# A minibinder for a Microgenomates four helix bundle protein

A tyrosine on a loop near the target's N terminus stands out at this site, with several binder side chains gathered around it. The target is a four helix bundle protein from the Microgenomates group, possibly one domain of it, and the binder has 66 residues. All structures and binding outcomes here are computed, not measured.

Target sequence: MKTYDIHERIYKFTVRVIVLVNKLPKTPSNLVIITQILRSVTSMGANDQEADGTLTKKDFINKFGIVRKENKETNFWLRLIADTNSKEIEKEAIEILAEGKELVAIISSILNKTRKK

Starting binder: MSRISRFQKARELAAERFIENGGKLTEEDIKEIIEVGLKEGPYTLEQVKMKLAFTITYLEVMYEFQ

That tyrosine is target Y4. The site also offers a hydrophobic patch (I6, F60, I106, I110), a stretch from A51 to K57, and a lysine, K113. The binder meets it mostly through helix 3. Each variant is built on, and compared with, the best design so far, called the template.

## The hydrophobic patch and its flanks

The first variant combines I to A at position 4 with Y to F at position 58. Binder I4, on a loop, has no lasting target contact, while Y58 in helix 3 lies against target I6, H7, F60 and I110. Our calculations indicate that the pair favors complex formation, and it becomes the template. A4 stays clear of the target, and F58 keeps the tyrosine's neighbors. Shedding a hydroxyl may suit this largely nonpolar patch, but neither change is tested alone.

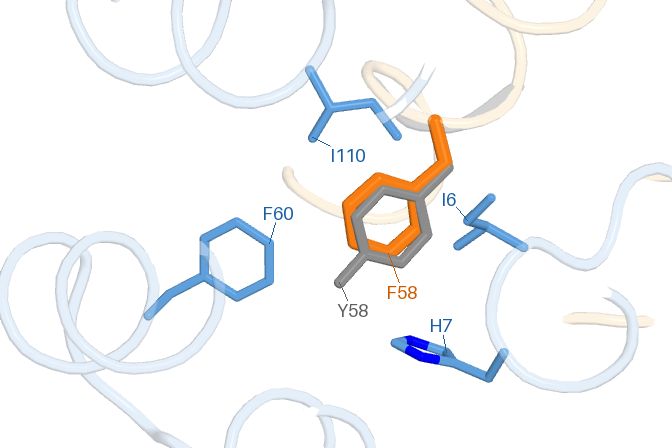
Y to F at binder position 58 beside target I6, H7, F60 and I110, with the old side chain gray, the new one orange and target residues blue. Each close-up shows one of several predicted models, with close polar atoms joined by dashes; a bond that most other predictions lack is treated as absent in the text.

Next is M to L at position 62, where the helix 3 methionine touches target Y4, D5 and I6. The variant is predicted to be a better binder than the template and replaces it. Leucine keeps Y4 and I6 and trades D5 for I106. Its less flexible side chain probably fits well among these hydrophobic neighbors.

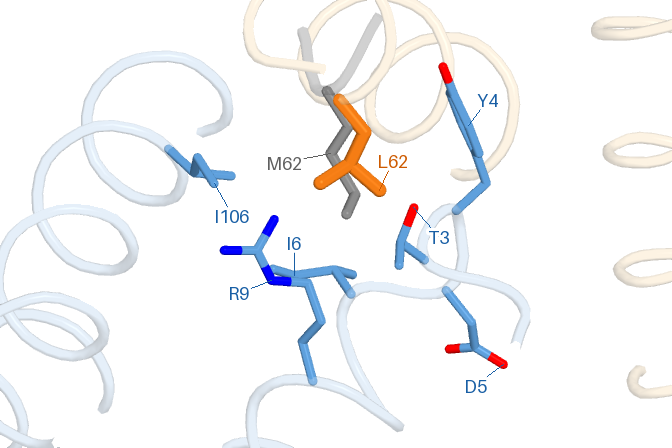
M to L at binder position 62, with target Y4, D5, I6, R9 and I106.

T to L at position 57 replaces a helix 3 threonine that rests on target I110 and K113 and hydrogen bonds to K117. This variant is predicted to bind less strongly and is set aside. Leucine touches K113 and T114 but loses I110 and K117. Among other shifts, the salt bridge from binder E60 to K113 disappears, so leucine's shape may disturb its neighbors.

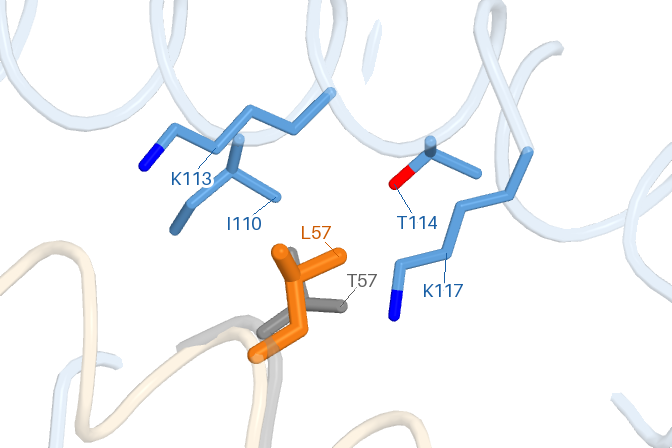
T to L at binder position 57, with target I110, K113, T114 and K117.

L to G at position 59 removes a helix 3 side chain that leans on target Y4. I'd call this a heavy loser for predicted binding, and L59 stays. Glycine hardly reaches the tyrosine. The likely costs are lost packing against the ring and a less stable helix.

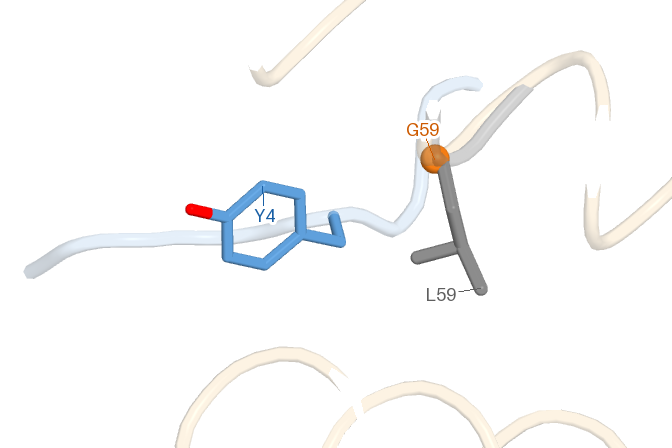
L to G at binder position 59, with target Y4.

## The rim of the interface

Y to I at position 43 alters a binder loop residue that touches target L55. In the model, the change seems to hurt binding, so it is dropped. Isoleucine makes no persistent target contact, perhaps because it is too short to reach L55 from this loop.

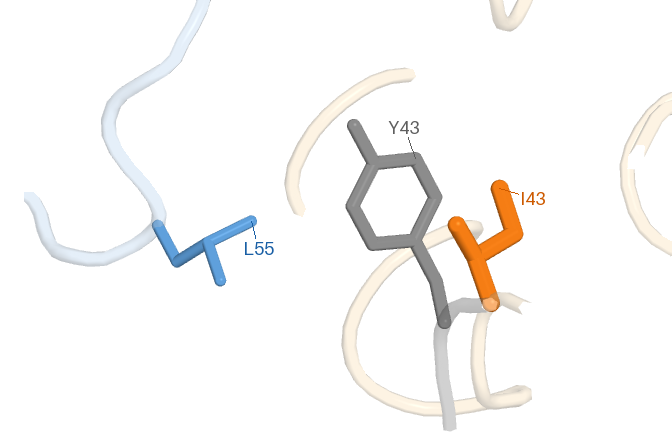
Y to I at binder position 43, with target L55.

E to Y at position 60 replaces a helix 3 glutamate that lies along target K113 and forms a salt bridge with it. The calculations indicate that this strongly disfavors complex formation, and E60 is kept. Tyrosine finds no stable partner, and binder E64 also loses its salt bridge to K113. The lysine appears to want a negative charge nearby.

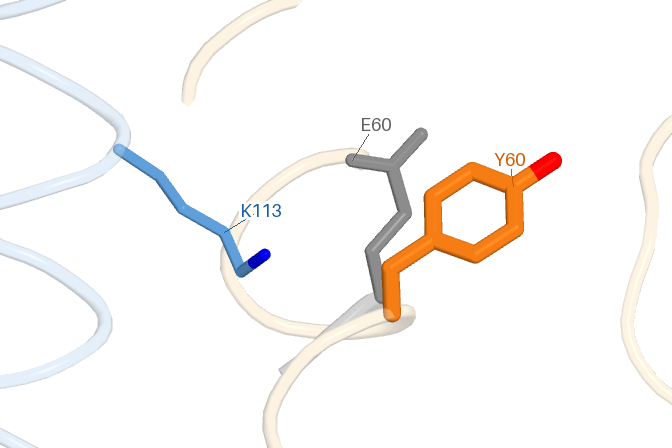
E to Y at binder position 60, with target K113.

F to P at position 65 falls at the end of helix 3, where phenylalanine covers target A105 and I106. The variant is modelled as a worse binder than the template, which stands. Proline holds no contact with the target, and the salt bridge from binder E64 to K113 goes too. Besides removing the ring, proline probably distorts the last helical turn.

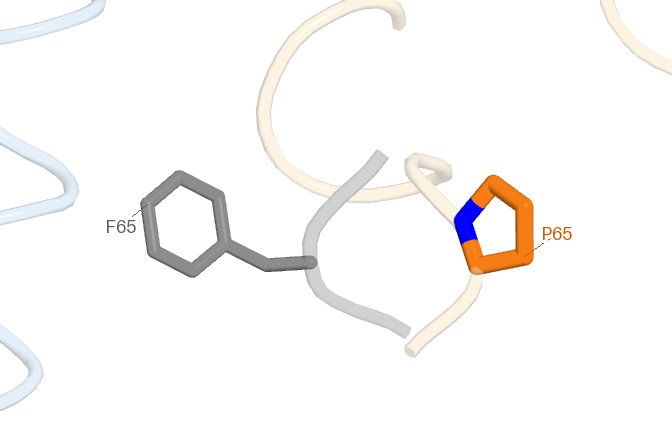
F to P at binder position 65, with the old binder laid onto the new pose and no target residue close enough to draw.

## The target stretch from A51 to K57

One variant pairs F to Y at position 54 with E to N at position 60. Binder F54, in helix 3, sits against target K57 and F60, and binder E60 pairs with K113. The variant is expected to bind much less strongly and is discarded. Y54 keeps target F60 and hydrogen bonds to the K57 backbone, while N60 has no regular partner. The lost charge is a plausible cause, given the earlier result at position 60, though the effects cannot be separated.

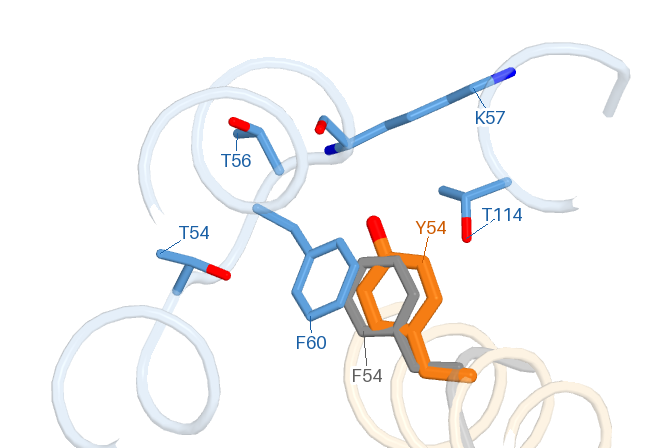
F to Y at binder position 54, with target T54, T56, K57, F60 and T114.

Another combines R to Q at position 11 with F to K at position 54. R11, in helix 1, forms a salt bridge with target D52, and F54 again starts against target K57 and F60. I'd call the pair a loser for predicted binding, and neither change is kept. Q11 only grazes D52. K54 retains target F60 and hydrogen bonds to T54 and to the backbone of A51, D52 and T54. These bonds may fail to repay the lost salt bridge, but either change could be responsible.

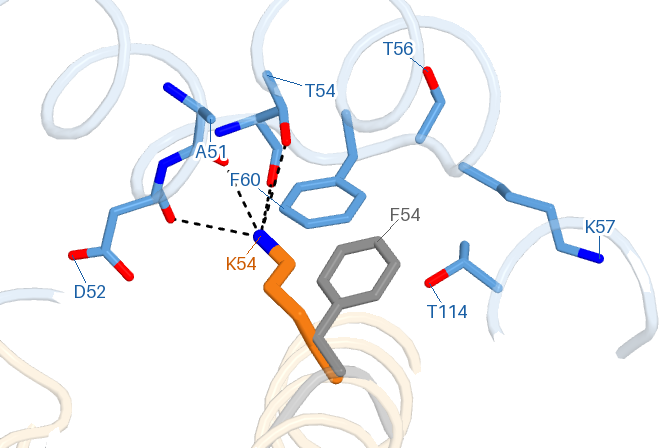
F to K at binder position 54, with target A51, D52, T54, T56, K57 and F60.

F to R at position 54 replaces the same ring, with its contacts to target K57 and F60, this time as a single change. It seems to help computed binding, and the variant becomes the template. Arginine still lies against target F60 and adds hydrogen bonds to T54 and to the backbone of A51 and T54. Target L55 gains a contact from binder M50 and loses one from K51. Arginine's long stem and broad polar tip plausibly suit a spot where an aromatic ring adjoins backbone carbonyls.

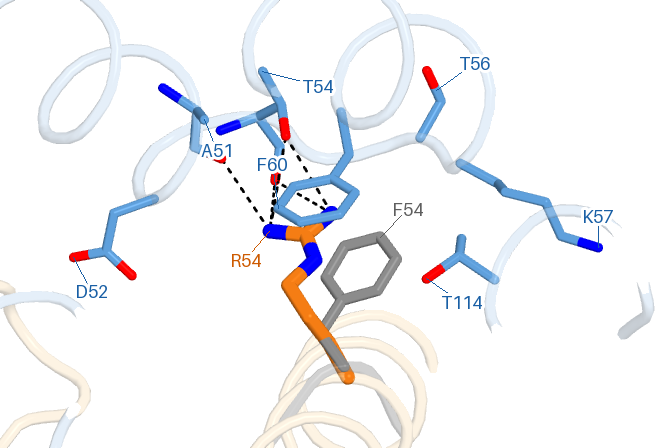
F to R at binder position 54, with target A51, D52, T54, T56, K57 and F60.

K to Q at position 51 changes a helix 3 lysine that hydrogen bonds to the backbone of target D52. By our calculations this disfavors complex formation, so K51 remains. Glutamine keeps the bond, but binder Y43 loses touch with target L55. That loss, or the missing positive charge near D52, may account for the result.

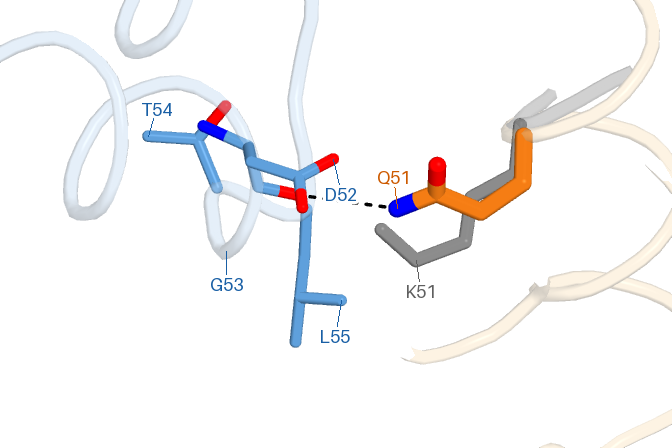
K to Q at binder position 51, with target D52, G53, T54 and L55.

M to E at position 50 replaces a helix 3 methionine resting on target L55. The variant is predicted to be about as good a binder as the template and is not adopted. Glutamate instead touches target T56 and K57 and hydrogen bonds to the K57 backbone, while binder I19 gains target M1. The new contacts may roughly offset the lost one.

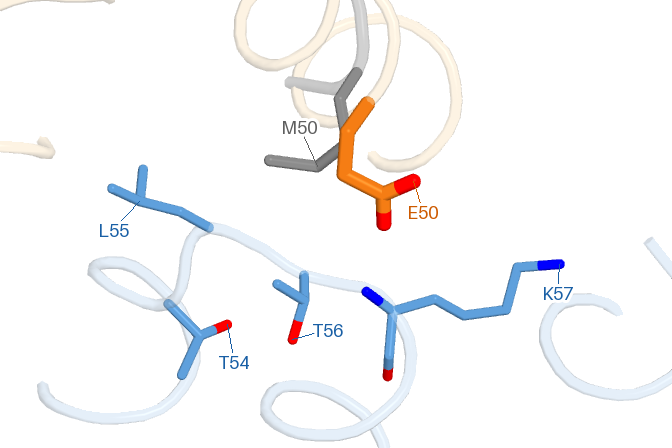
M to E at binder position 50, with target T54, L55, T56 and K57.

R to A at position 54 trims the arginine that bonds to target A51 and T54 and lies on F60. The variant is computed to bind far less strongly, and R54 stays. Alanine keeps no steady hold on the target, which suggests that the long side chain contributes substantially.

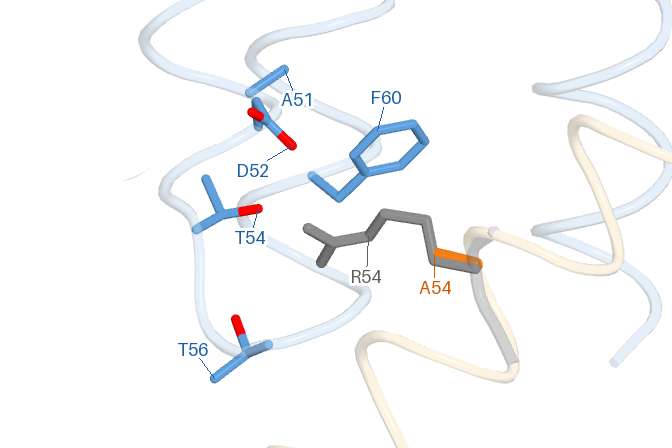
R to A at binder position 54, with target A51, D52, T54, T56 and F60.

## The binder's N-terminal loop and the middle of helix 3

R to K at position 6 changes a loop residue with no lasting target contact. I'd call it neutral for predicted binding, and the template is unchanged. Lysine also stays off the target and preserves the charge, so there is probably little to gain or lose.

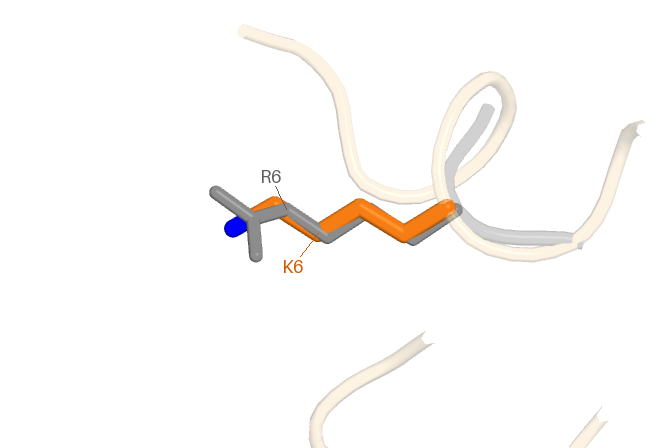
R to K at binder position 6, with no target residue close enough to draw.

T to I at position 57 revisits the threonine, which in this template touches target K113. The change seems not to matter for modelled binding, so T57 stays. Isoleucine reaches target I110, K113, T114 and K117, and binder I19 picks up M1, yet these contacts bring no clear gain. Isoleucine shares threonine's beta branching, which may be why it is tolerated where leucine, on an earlier template, is not.

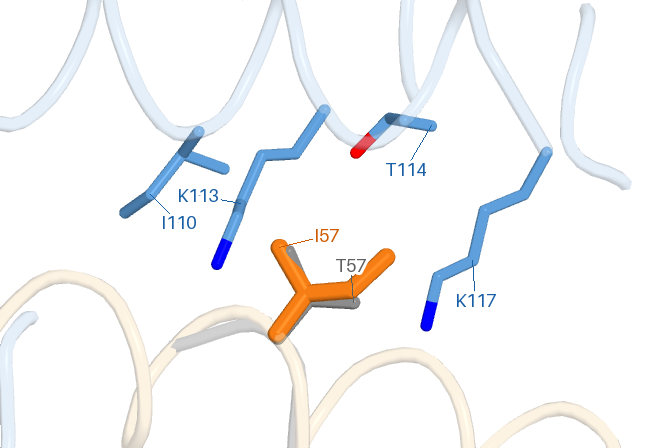
T to I at binder position 57, with target I110, K113, T114 and K117.

E to F at position 60 replaces the glutamate salt-bridged to target K113. The calculations indicate that this strongly disfavors complex formation, and it is dropped. No reliable binding arrangement emerges, so new contacts cannot be described. Every variant that removes this charge fares much worse in the predictions, which points to the salt bridge as important.

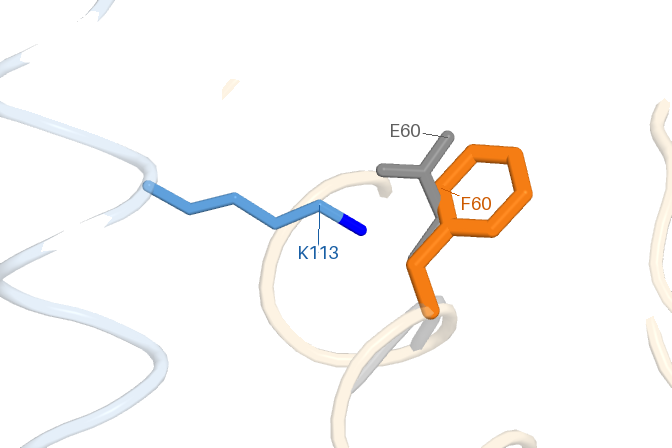
E to F at binder position 60, with the variant laid onto the earlier design's pose and target K113 drawn.

R to V at position 54 puts a short, branched side chain in place of the arginine that contacts target A51, T54 and F60. The variant is predicted to be a worse binder than the template and is set aside. Valine keeps F60 but makes no hydrogen bonds, and new contacts from binder M50 to target T56 and binder F58 to target F64 apparently do not compensate. Retaining F60 may explain why it suffers less than alanine.

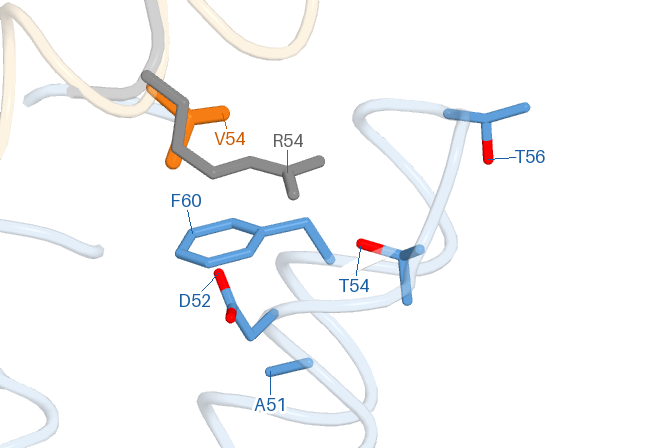
R to V at binder position 54, with target A51, D52, T54, T56 and F60.

R to K at position 54 keeps the charge of the arginine that bonds to target A51 and T54 and rests on F60. This variant is expected to bind less strongly, and R54 is retained. Lysine still touches F60 and bonds to T54, but its backbone partners are A51 and D52 rather than A51 and T54. Such similar contacts do not fully explain the gap, though arginine's flat guanidinium group may fit better.

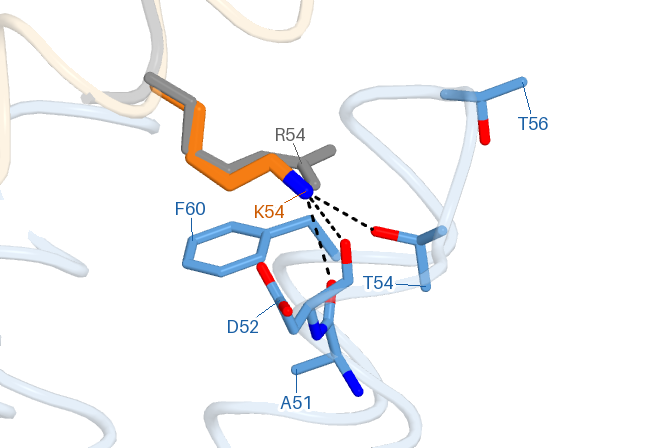
R to K at binder position 54, with target A51, D52, T54, T56 and F60.

## What this target wants

The best design carries I to A at position 4, F to R at position 54, Y to F at position 58 and M to L at position 62. Its modelled interface is confident, and it is predicted to bind far better than the starting binder.

Final binder: MSRASRFQKARELAAERFIENGGKLTEEDIKEIIEVGLKEGPYTLEQVKMKLARTITFLEVLYEFQ

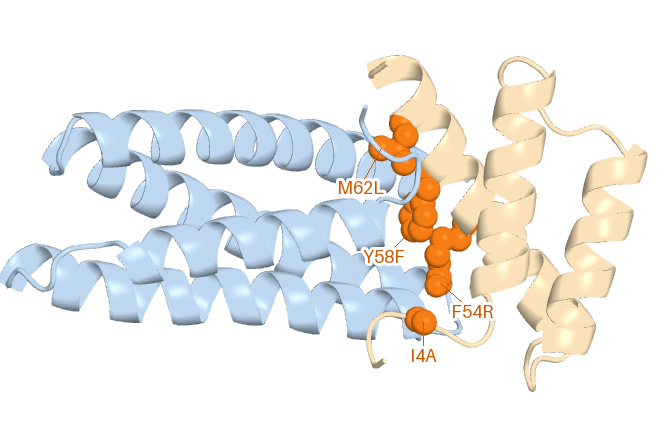
The whole final complex, with the target pale blue, the binder pale orange and side chains that differ from the start as orange spheres.

The predictions favor a hydrophobic face on binder helix 3, with F58, V61, L62 and F65 covering the target's patch and L59 against target Y4. Leucine is preferred to methionine at position 62. The support for F58 comes only from a paired change, and V61 is untested.

Around that core, they favor specific charges: glutamate at binder position 60 for target K113, lysine at 51 near target D52, and arginine at 54 to span target F60 and the A51 and T54 backbone. Binder Y43 is worth keeping against target L55, and so probably is R11 against D52, though it is never changed alone.

There is room for glutamate at binder position 50, isoleucine at 57 and lysine at 6, with no predicted gain. The predictions argue against uncharged residues at 60, short side chains or lysine in place of R54, leucine at 57, and glycine at 59 or proline at 65 in the contact helix.